Client: The target is a TetR/AcrR family transcriptional regulator from Paenibacillus.

Target sequence: MERLTDQSPNKSKSKMLKKLAGVTKKEGFQSLRMDDIAKAMDVSRATMYKYFSSKDEVVEALVGTYEDYIDGLVLETTQGEESSFGTRFQRLFEQSIMLIESVTDVFLRDLQLAYPELFGHIKEAMHRRERKMVEFYQDGMKRGVFNQVNVKFLLLQDDVMLREILTAKYIMFNETTLEQVLRDYYDFKKVQLFKAEKLALVNDTELEPIMEHILQKYKQNVV

Starting minibinder: MNEELANRLLNLLWFFGADDDDDGESDFEEARRMIKSLLEENPELGVDFDYVERRYEAAERED

Computed backbone of the complex, before any changes:
């Protein structure tokens, strides 16, 4: 059962939520009043109240949007022939990074403190995605495409590593770049996961548009 | 047809299609590809991608 999520199609509401998401992913929402939310959405208070009655309703709508986003990611990665494992690996790499960029630690911390039930909904969506990732990894191991590795450690590795290596702090302390960090992690994961004789399934030229997308997205966040 | 799912996917497409940035590799194109793949690979969900896309385009014309 959906938790009071607004399921009616509404273009204006969705666009307002996108503008708010841009602010809350960087700063959270704990200190935001409805006036601050209207400002973040770039609308008048009167206009905002046409679509949202309260801060609770705004946060609930944003969480519902993230839930739907996460569920879409999970389904995209679950099937294919052996020849598709390289592409599916690359899509999973991109999706994991974009999810961390969209649903940030700052937002999640505020959510956990102020809205523990809604935090639970996000966690449940993430667990659904993890189960599909487990299926993908196990299928690759069963078919002899992937090395035999602890799947739970693969999931933990991404969760821990991506949250750390994508930070300005990490990049500055290690005197590297976001691009170099992403290429290094991609190469590490590729060699870790694929059996040596199956590496040809991964077409590394397909990484370039993925890198361009990620780098452009993080460039916008710095500005 | 599963209208509730179609509406949620349409809202998701509008969310990512709210373009405040450059037009390079946009969030919209990623979301569109994701939703198309989701629906084509899972016909039991009861939503046609063309229906979602037509509703998206119709709303763009009204603005």
């Amino acid at each position: 059962m959906e938790r009071l999520t607004d399921q009616s199609p509404n273009k204006s509401k969705s666009k307002m939520l996108k503008k708010l998401a841009g602010v809350t992913k960087k700063e959270g929402f704990q200190s935001l009043r409805m006036d601050d939310i209207a400002k973040a959405m770039d609308v008048s208070r009167a206009t905002m109240y046409k679509y949202f009655s309260s801060k609770d309703e705004v946060v609930e709508a944003l969480v519902g949007t993230y839930e739907d986003y996460i569920d879409g990611l999970v389904l995209e990665t679950t099937q294919g022939e052996e020849s598709s494992f390289g592409t599916r690996f690359q899509r999973l790499f991109e999706q994991s990074i974009m999810l961390i960029e969209s649903v940030t630690d700052v937002f999640l911390r505020d959510l956990q403190l102020a809205y523990p039930e809604l935090f639970g909904h996000i966690k449940e969506a993430m667990h659904r995605r993890e189960r599909k990732m487990v299926e993908f990894y196990q299928d690759g191991m069963k078919r002899g495409v992937f090395n035999q590795v602890n799947v739970k450690f693969l999931l933990l590795q991404d969760d821990v590593m991506l949250r750390e290596i994508l930070t300005a702090k990490y990049i500055m302390f290690n005197e590297t770049t976001l691009e170099q960090v992403l290429r290094d992690y991609y190469d590490f994961k590729k060699v870790q996961l694929f059996k040596a004789e199956k590496l040809a399934l991964v077409n590394d030229t397909e990484l370039e548009p993925i890198m361009e997308h990620i780098l452009q997205k993080y460039k916008q966040n710095v500005v | 047809m599963n209208e509730e799912l179609a509406n949620r996917l349409l809202n998701l497409l509008w969310f990512f299609g709210a373009d405040d940035d450059d037009d390079g590799e946009s969030d919209f194109e990623e979301a569109r590809r994701m939703i198309k793949s989701l629906l084509e690979e899972n016909p039991e969900l009861g939503v046609d991608f063309d229906y979602v896309e037509r509703r998206y385009e119709a709303a763009e014309r009204e603005d």

Consultant: Every structure and binding outcome here is a computed prediction, with no measurement behind it.

Client: The first candidate carries N11T, L12D and E60M. In the parent, binder N11 hydrogen-bonds to target S8, N10 and S14, L12 rests against target D68 and Y69, and E60 forms a salt bridge with target K11.

Consultant: It is predicted to bind far worse, with no reliable placement on the target. An aspartate beside target D68 may be repelled, though any of these edits could contribute.

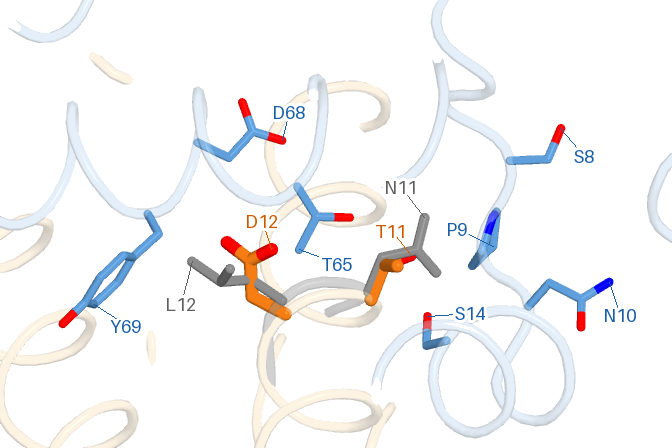
N11T and L12D near target N10, S14, D68 and Y69, with old side chains gray, new ones orange and target residues blue. Throughout, dashed lines are the polar contacts of just the one model drawn; the description keeps to bonds found in a majority of the models.

Client: What about W14L, I35V and D63Q? W14 lies against target P9, N10 and K11, I35 has no consistent contact, and D63 pairs with target K11.

Consultant: This one is predicted to bind worse. L14 loses target N10, Q63 touches target K11 without a salt bridge, and hydrogen bonds from binder N11 and D21 disappear. Leucine may cover this patch less well than a ring.

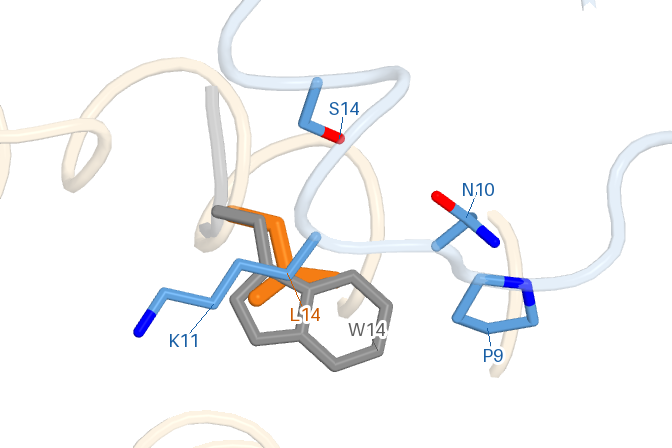
W14L beside target P9, N10 and K11.

Client: And W14D with D63R, changing the same ring and the same partner of target K11?

Consultant: Predicted binding is far worse, and no convincing complex forms. Plausibly, aspartate cannot replace the ring's packing, while arginine repels the target lysine.

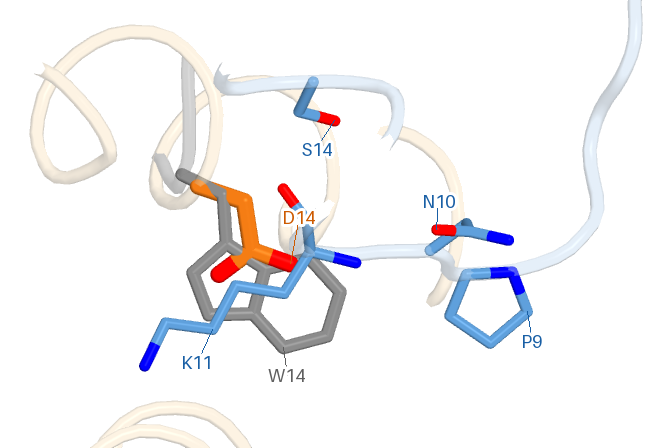
W14D with target P9, N10, K11 and S14.

Client: Next come F15S, S26G and E30Q. F15 nestles among target L17, K18, A21 and T65. S26 grazes target H213, while E30 hydrogen-bonds to it and sits near target E94.

Consultant: The candidate is predicted to bind far worse, its position unresolved. Serine probably leaves a hydrophobic patch uncovered, and glycine may loosen the binder's second helix. E30Q cannot be judged separately.

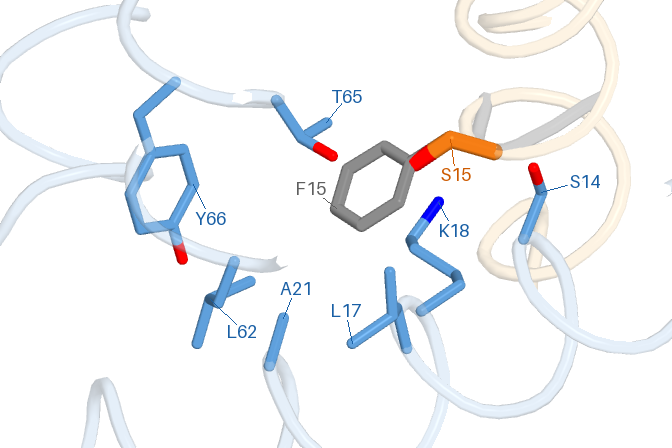
F15S among target L17, K18, A21 and T65.

Client: How do W14I, M34A and E57R fare? W14 covers target P9 through K11, M34 touches target Y69, G72 and L73, and E57 has no lasting partner there.

Consultant: Far worse, by prediction, and without a dependable pose. Shrinking side chains on both the first and second helices likely removes too much packing.

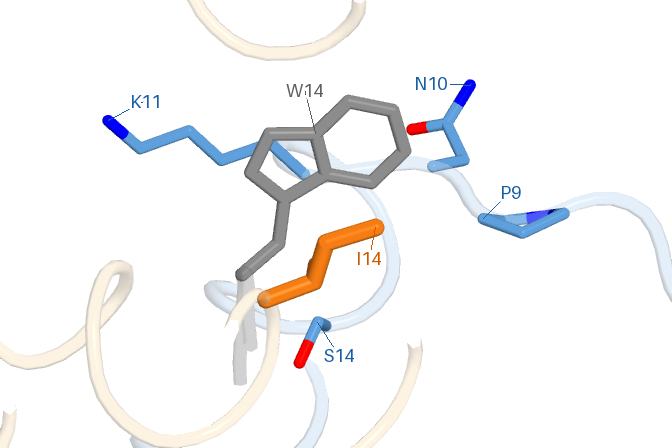
W14I next to target P9, N10 and K11.

Client: Consider R8Q, D20A and E60Q. R8 leans on target D68, D20 brushes target K19, and E60 pairs with target K11.

Consultant: Binding is predicted to be far worse, with no trustworthy arrangement to inspect. Each edit removes a charge near an opposite one on the target, so lost attraction is a possible cause.

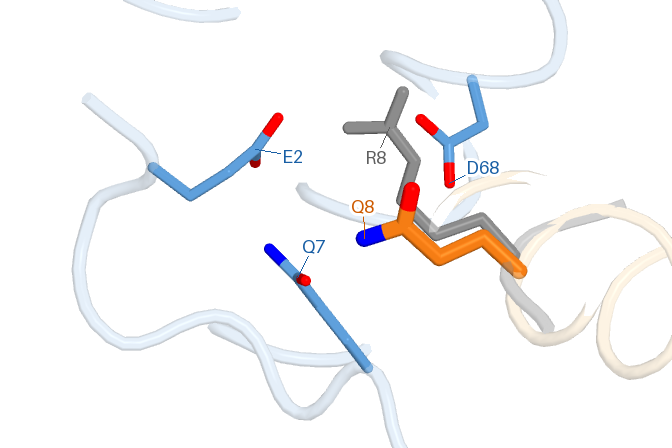
R8Q near target E2, Q7 and D68.

Client: What of N11H, F15L and A18T? N11 bonds to target S8, N10 and S14, F15 occupies the patch around target L17, and loop residue A18 touches target K15 and K18.

Consultant: This candidate is also predicted to bind far worse and cannot be placed with confidence. Leucine may fill the patch less fully than phenylalanine, or histidine may disrupt the asparagine's bonds.

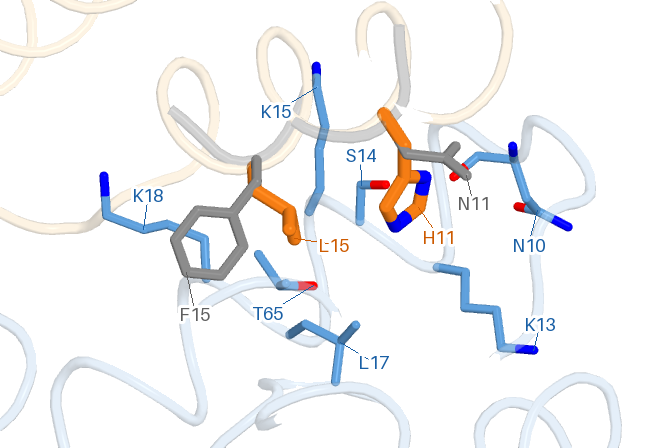
N11H and F15L with target N10, S14, L17 and T65.

Client: Suppose N11W replaces that asparagine, and M34Y the methionine lying on target Y69, G72 and L73?

Consultant: The pair is predicted to bind worse. W11 contacts target L4, K13, S14 and L17 and hydrogen-bonds to target T65. However, Y34 trades target Y69 and G72 for E76, and binder F15 loses target A21. The bulkier residues may be disturbing the existing fit.

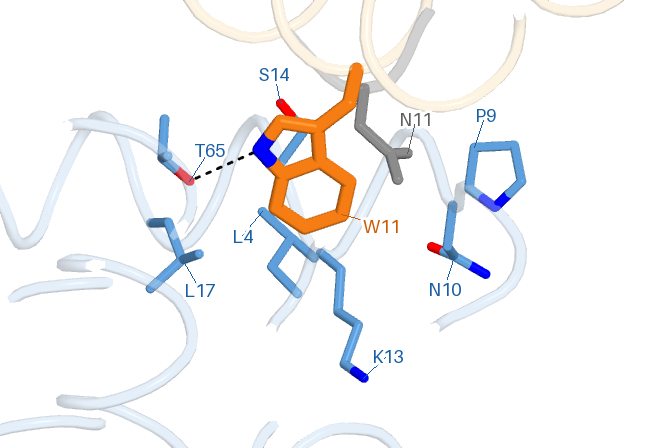
N11W among target L4, K13, S14, L17 and T65.

Client: Now D21E, E25Q and E30F. D21 hydrogen-bonds to target Q220, E25 has no regular contact, and E30 bonds to target H213 close to target E94.

Consultant: This candidate is predicted to bind far better and becomes the parent. F30 settles against target Y69, E94, Q95, M98 and H213, and binder R33 gains a salt bridge to target E94. Neither E21 nor Q25 holds a contact. Replacing a repelled acid with a ring that fills a partly hydrophobic site is the likeliest explanation, although E30F is not tested alone.

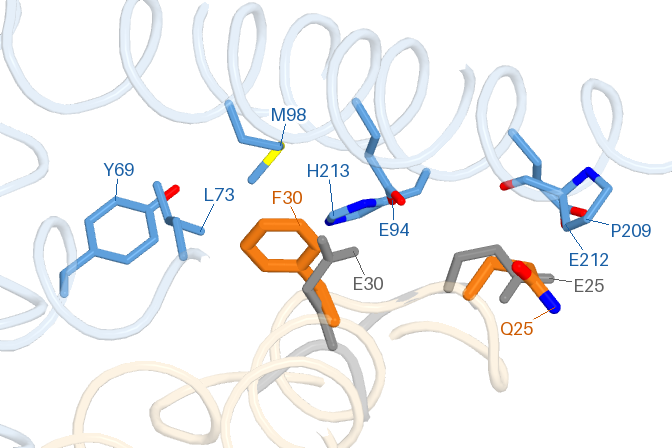
E30F and E25Q with target Y69, E94, M98 and H213.

Client: What happens with W14Y and E41A? W14 sits on target P9, N10 and K11, and E41 skims target E76, T77 and T78.

Consultant: Predicted binding is better, so both edits carry forward. Y14 keeps target N10 and K11, A41 touches target E76, and binder N42 hydrogen-bonds to that glutamate. Tyrosine may preserve enough aromatic packing while alanine relieves repulsion between acids.

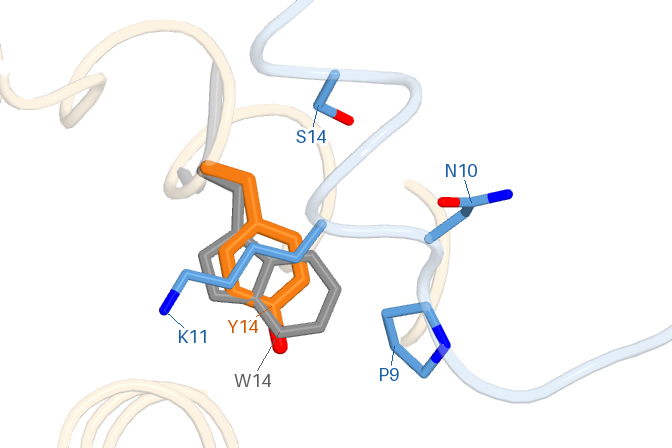
W14Y beside target P9, N10, K11 and S14.

Client: Take A18P, G24D and L38F. A18 touches target K15 and K18, loop residue G24 has no stable contact, and L38 rests on target G72 and V74.

Consultant: The result is predicted to bind better and is the new parent. P18 makes a backbone hydrogen bond to target K15, D24 meets target Q216, and F38 adds target D71. Binder Y14 gains target S14 and K15, and F15 reaches target L62, though the N42 bond and D27's bridge to target K18 go. A stiffer loop and a broader ring may both help.

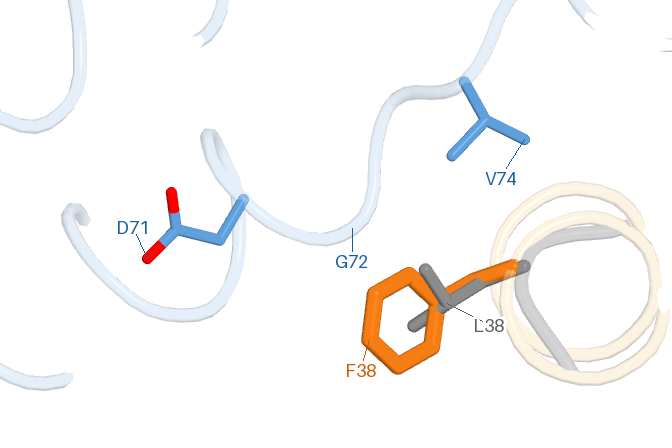
L38F against target D71, G72 and V74.

Client: And L12Q with Y14M? L12 lies on target D68 and Y69, while Y14 contacts target N10, K11, S14 and K15.

Consultant: That combination is predicted to bind worse. Q12 keeps its neighbors and bonds to the backbone of target T65, and M14 swaps target S14 for P9. Binder F15 loses target L62, and A59 its bond to target K11. The new hydrogen bond may not repay burying a polar group and giving up a ring.

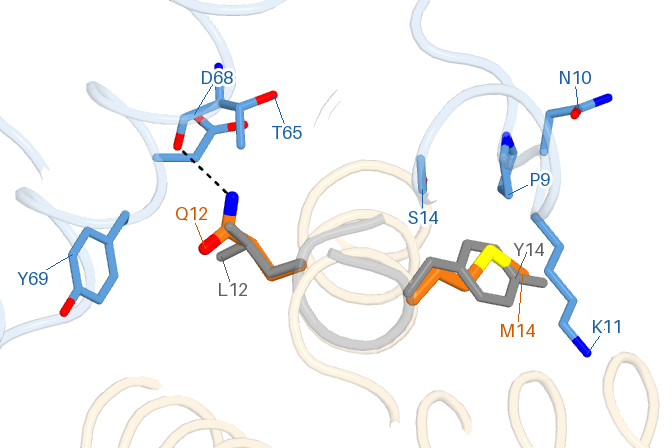
Y14M and L12Q near target P9, K11, T65 and Y69.

Client: How about R8K and A41V? In this parent, R8 forms a salt bridge with target D68, and A41 touches target E76.

Consultant: Predicted binding is essentially unchanged, so the parent stays. K8 touches target D68 without the bridge, and V41 adds target V74 and T77. Binder S37 bonds to target R91, while F38 loses target D71. The gains and losses may simply cancel.

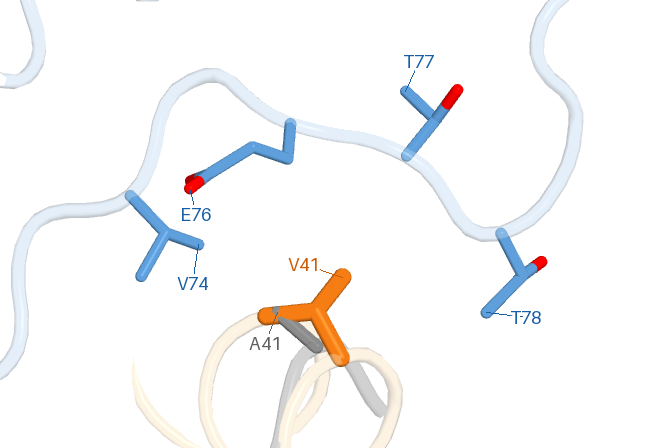
A41V beside target V74, E76 and T77.

Client: What do F15I, M34Y and D63L do? F15 contacts target L17, K18, A21, L62 and T65, M34 covers target Y69, G72 and L73, and D63 pairs with target K11.

Consultant: The candidate is predicted to bind far worse, with no credible pose. Branched isoleucine may fit the ring's site poorly, tyrosine may crowd the methionine's, and leucine cannot form a salt bridge.

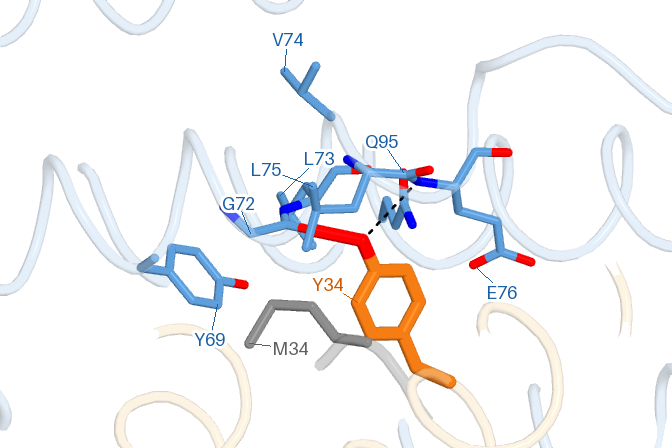
M34Y near target Y69, G72, L73 and E76.

Client: And the loop edits G17L, P18E and D24N? G17's backbone bonds to target K15 and K18, P18's to target K15, and D24 touches target Q216.

Consultant: They are predicted to make binding worse. Binder L17 only grazes target K11 and K18, E18 pairs with target K18 as binder D19 loses that bridge, and N24 stays on target Q216. The backbone bonds to target K15 vanish, suggesting that glycine and proline shape the loop for them.

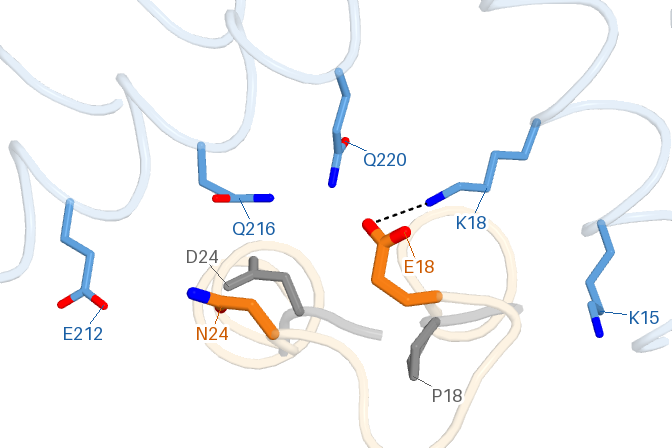
D24N and P18E with target K15, K18 and Q216.

Client: Which design comes out best overall?

Consultant: The one carrying W14Y, A18P, D21E, G24D, E25Q, E30F, L38F and E41A. It is predicted to bind far better than the start, with a confidently modelled interface.

Its sequence: MNEELANRLLNLLYFFGPDDEDDDQSDFEFARRMIKSFLEANPELGVDFDYVERRYEAAERED

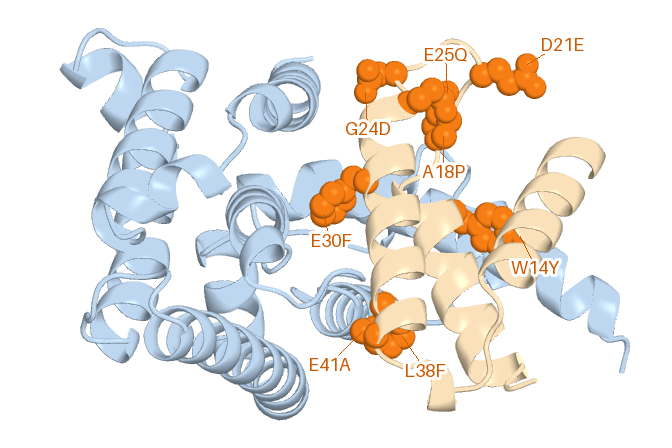
The final complex, with the target pale blue, the binder pale orange and side chains that differ from the start as orange spheres.

Client: So what does this target want from a binder?

Consultant: The predictions favor hydrophobic packing from two helices, though the edits come in groups, so individual roles are inferred. On the binder's first helix, that means L12 and F16 against target Y69, an aromatic ring at position 14, and F15 beside target L17 and L62. On the second, it means F30 near target M98 and H213, flexible M34 on target L73, F38 by target V74, and a small nonpolar residue at position 41.

Around that core, they favor a G17–P18 loop offering its backbone to target lysines, and complementary charges: binder R33 with target E94, D19 with target K18, D27 with target K217, and E60 and D63 with target K11. They disfavor acids facing target D68, E76 or E94, losing the rings at binder positions 14 and 15, a polar residue at 12, and bulky replacements at 11 or 34, even when these add contacts.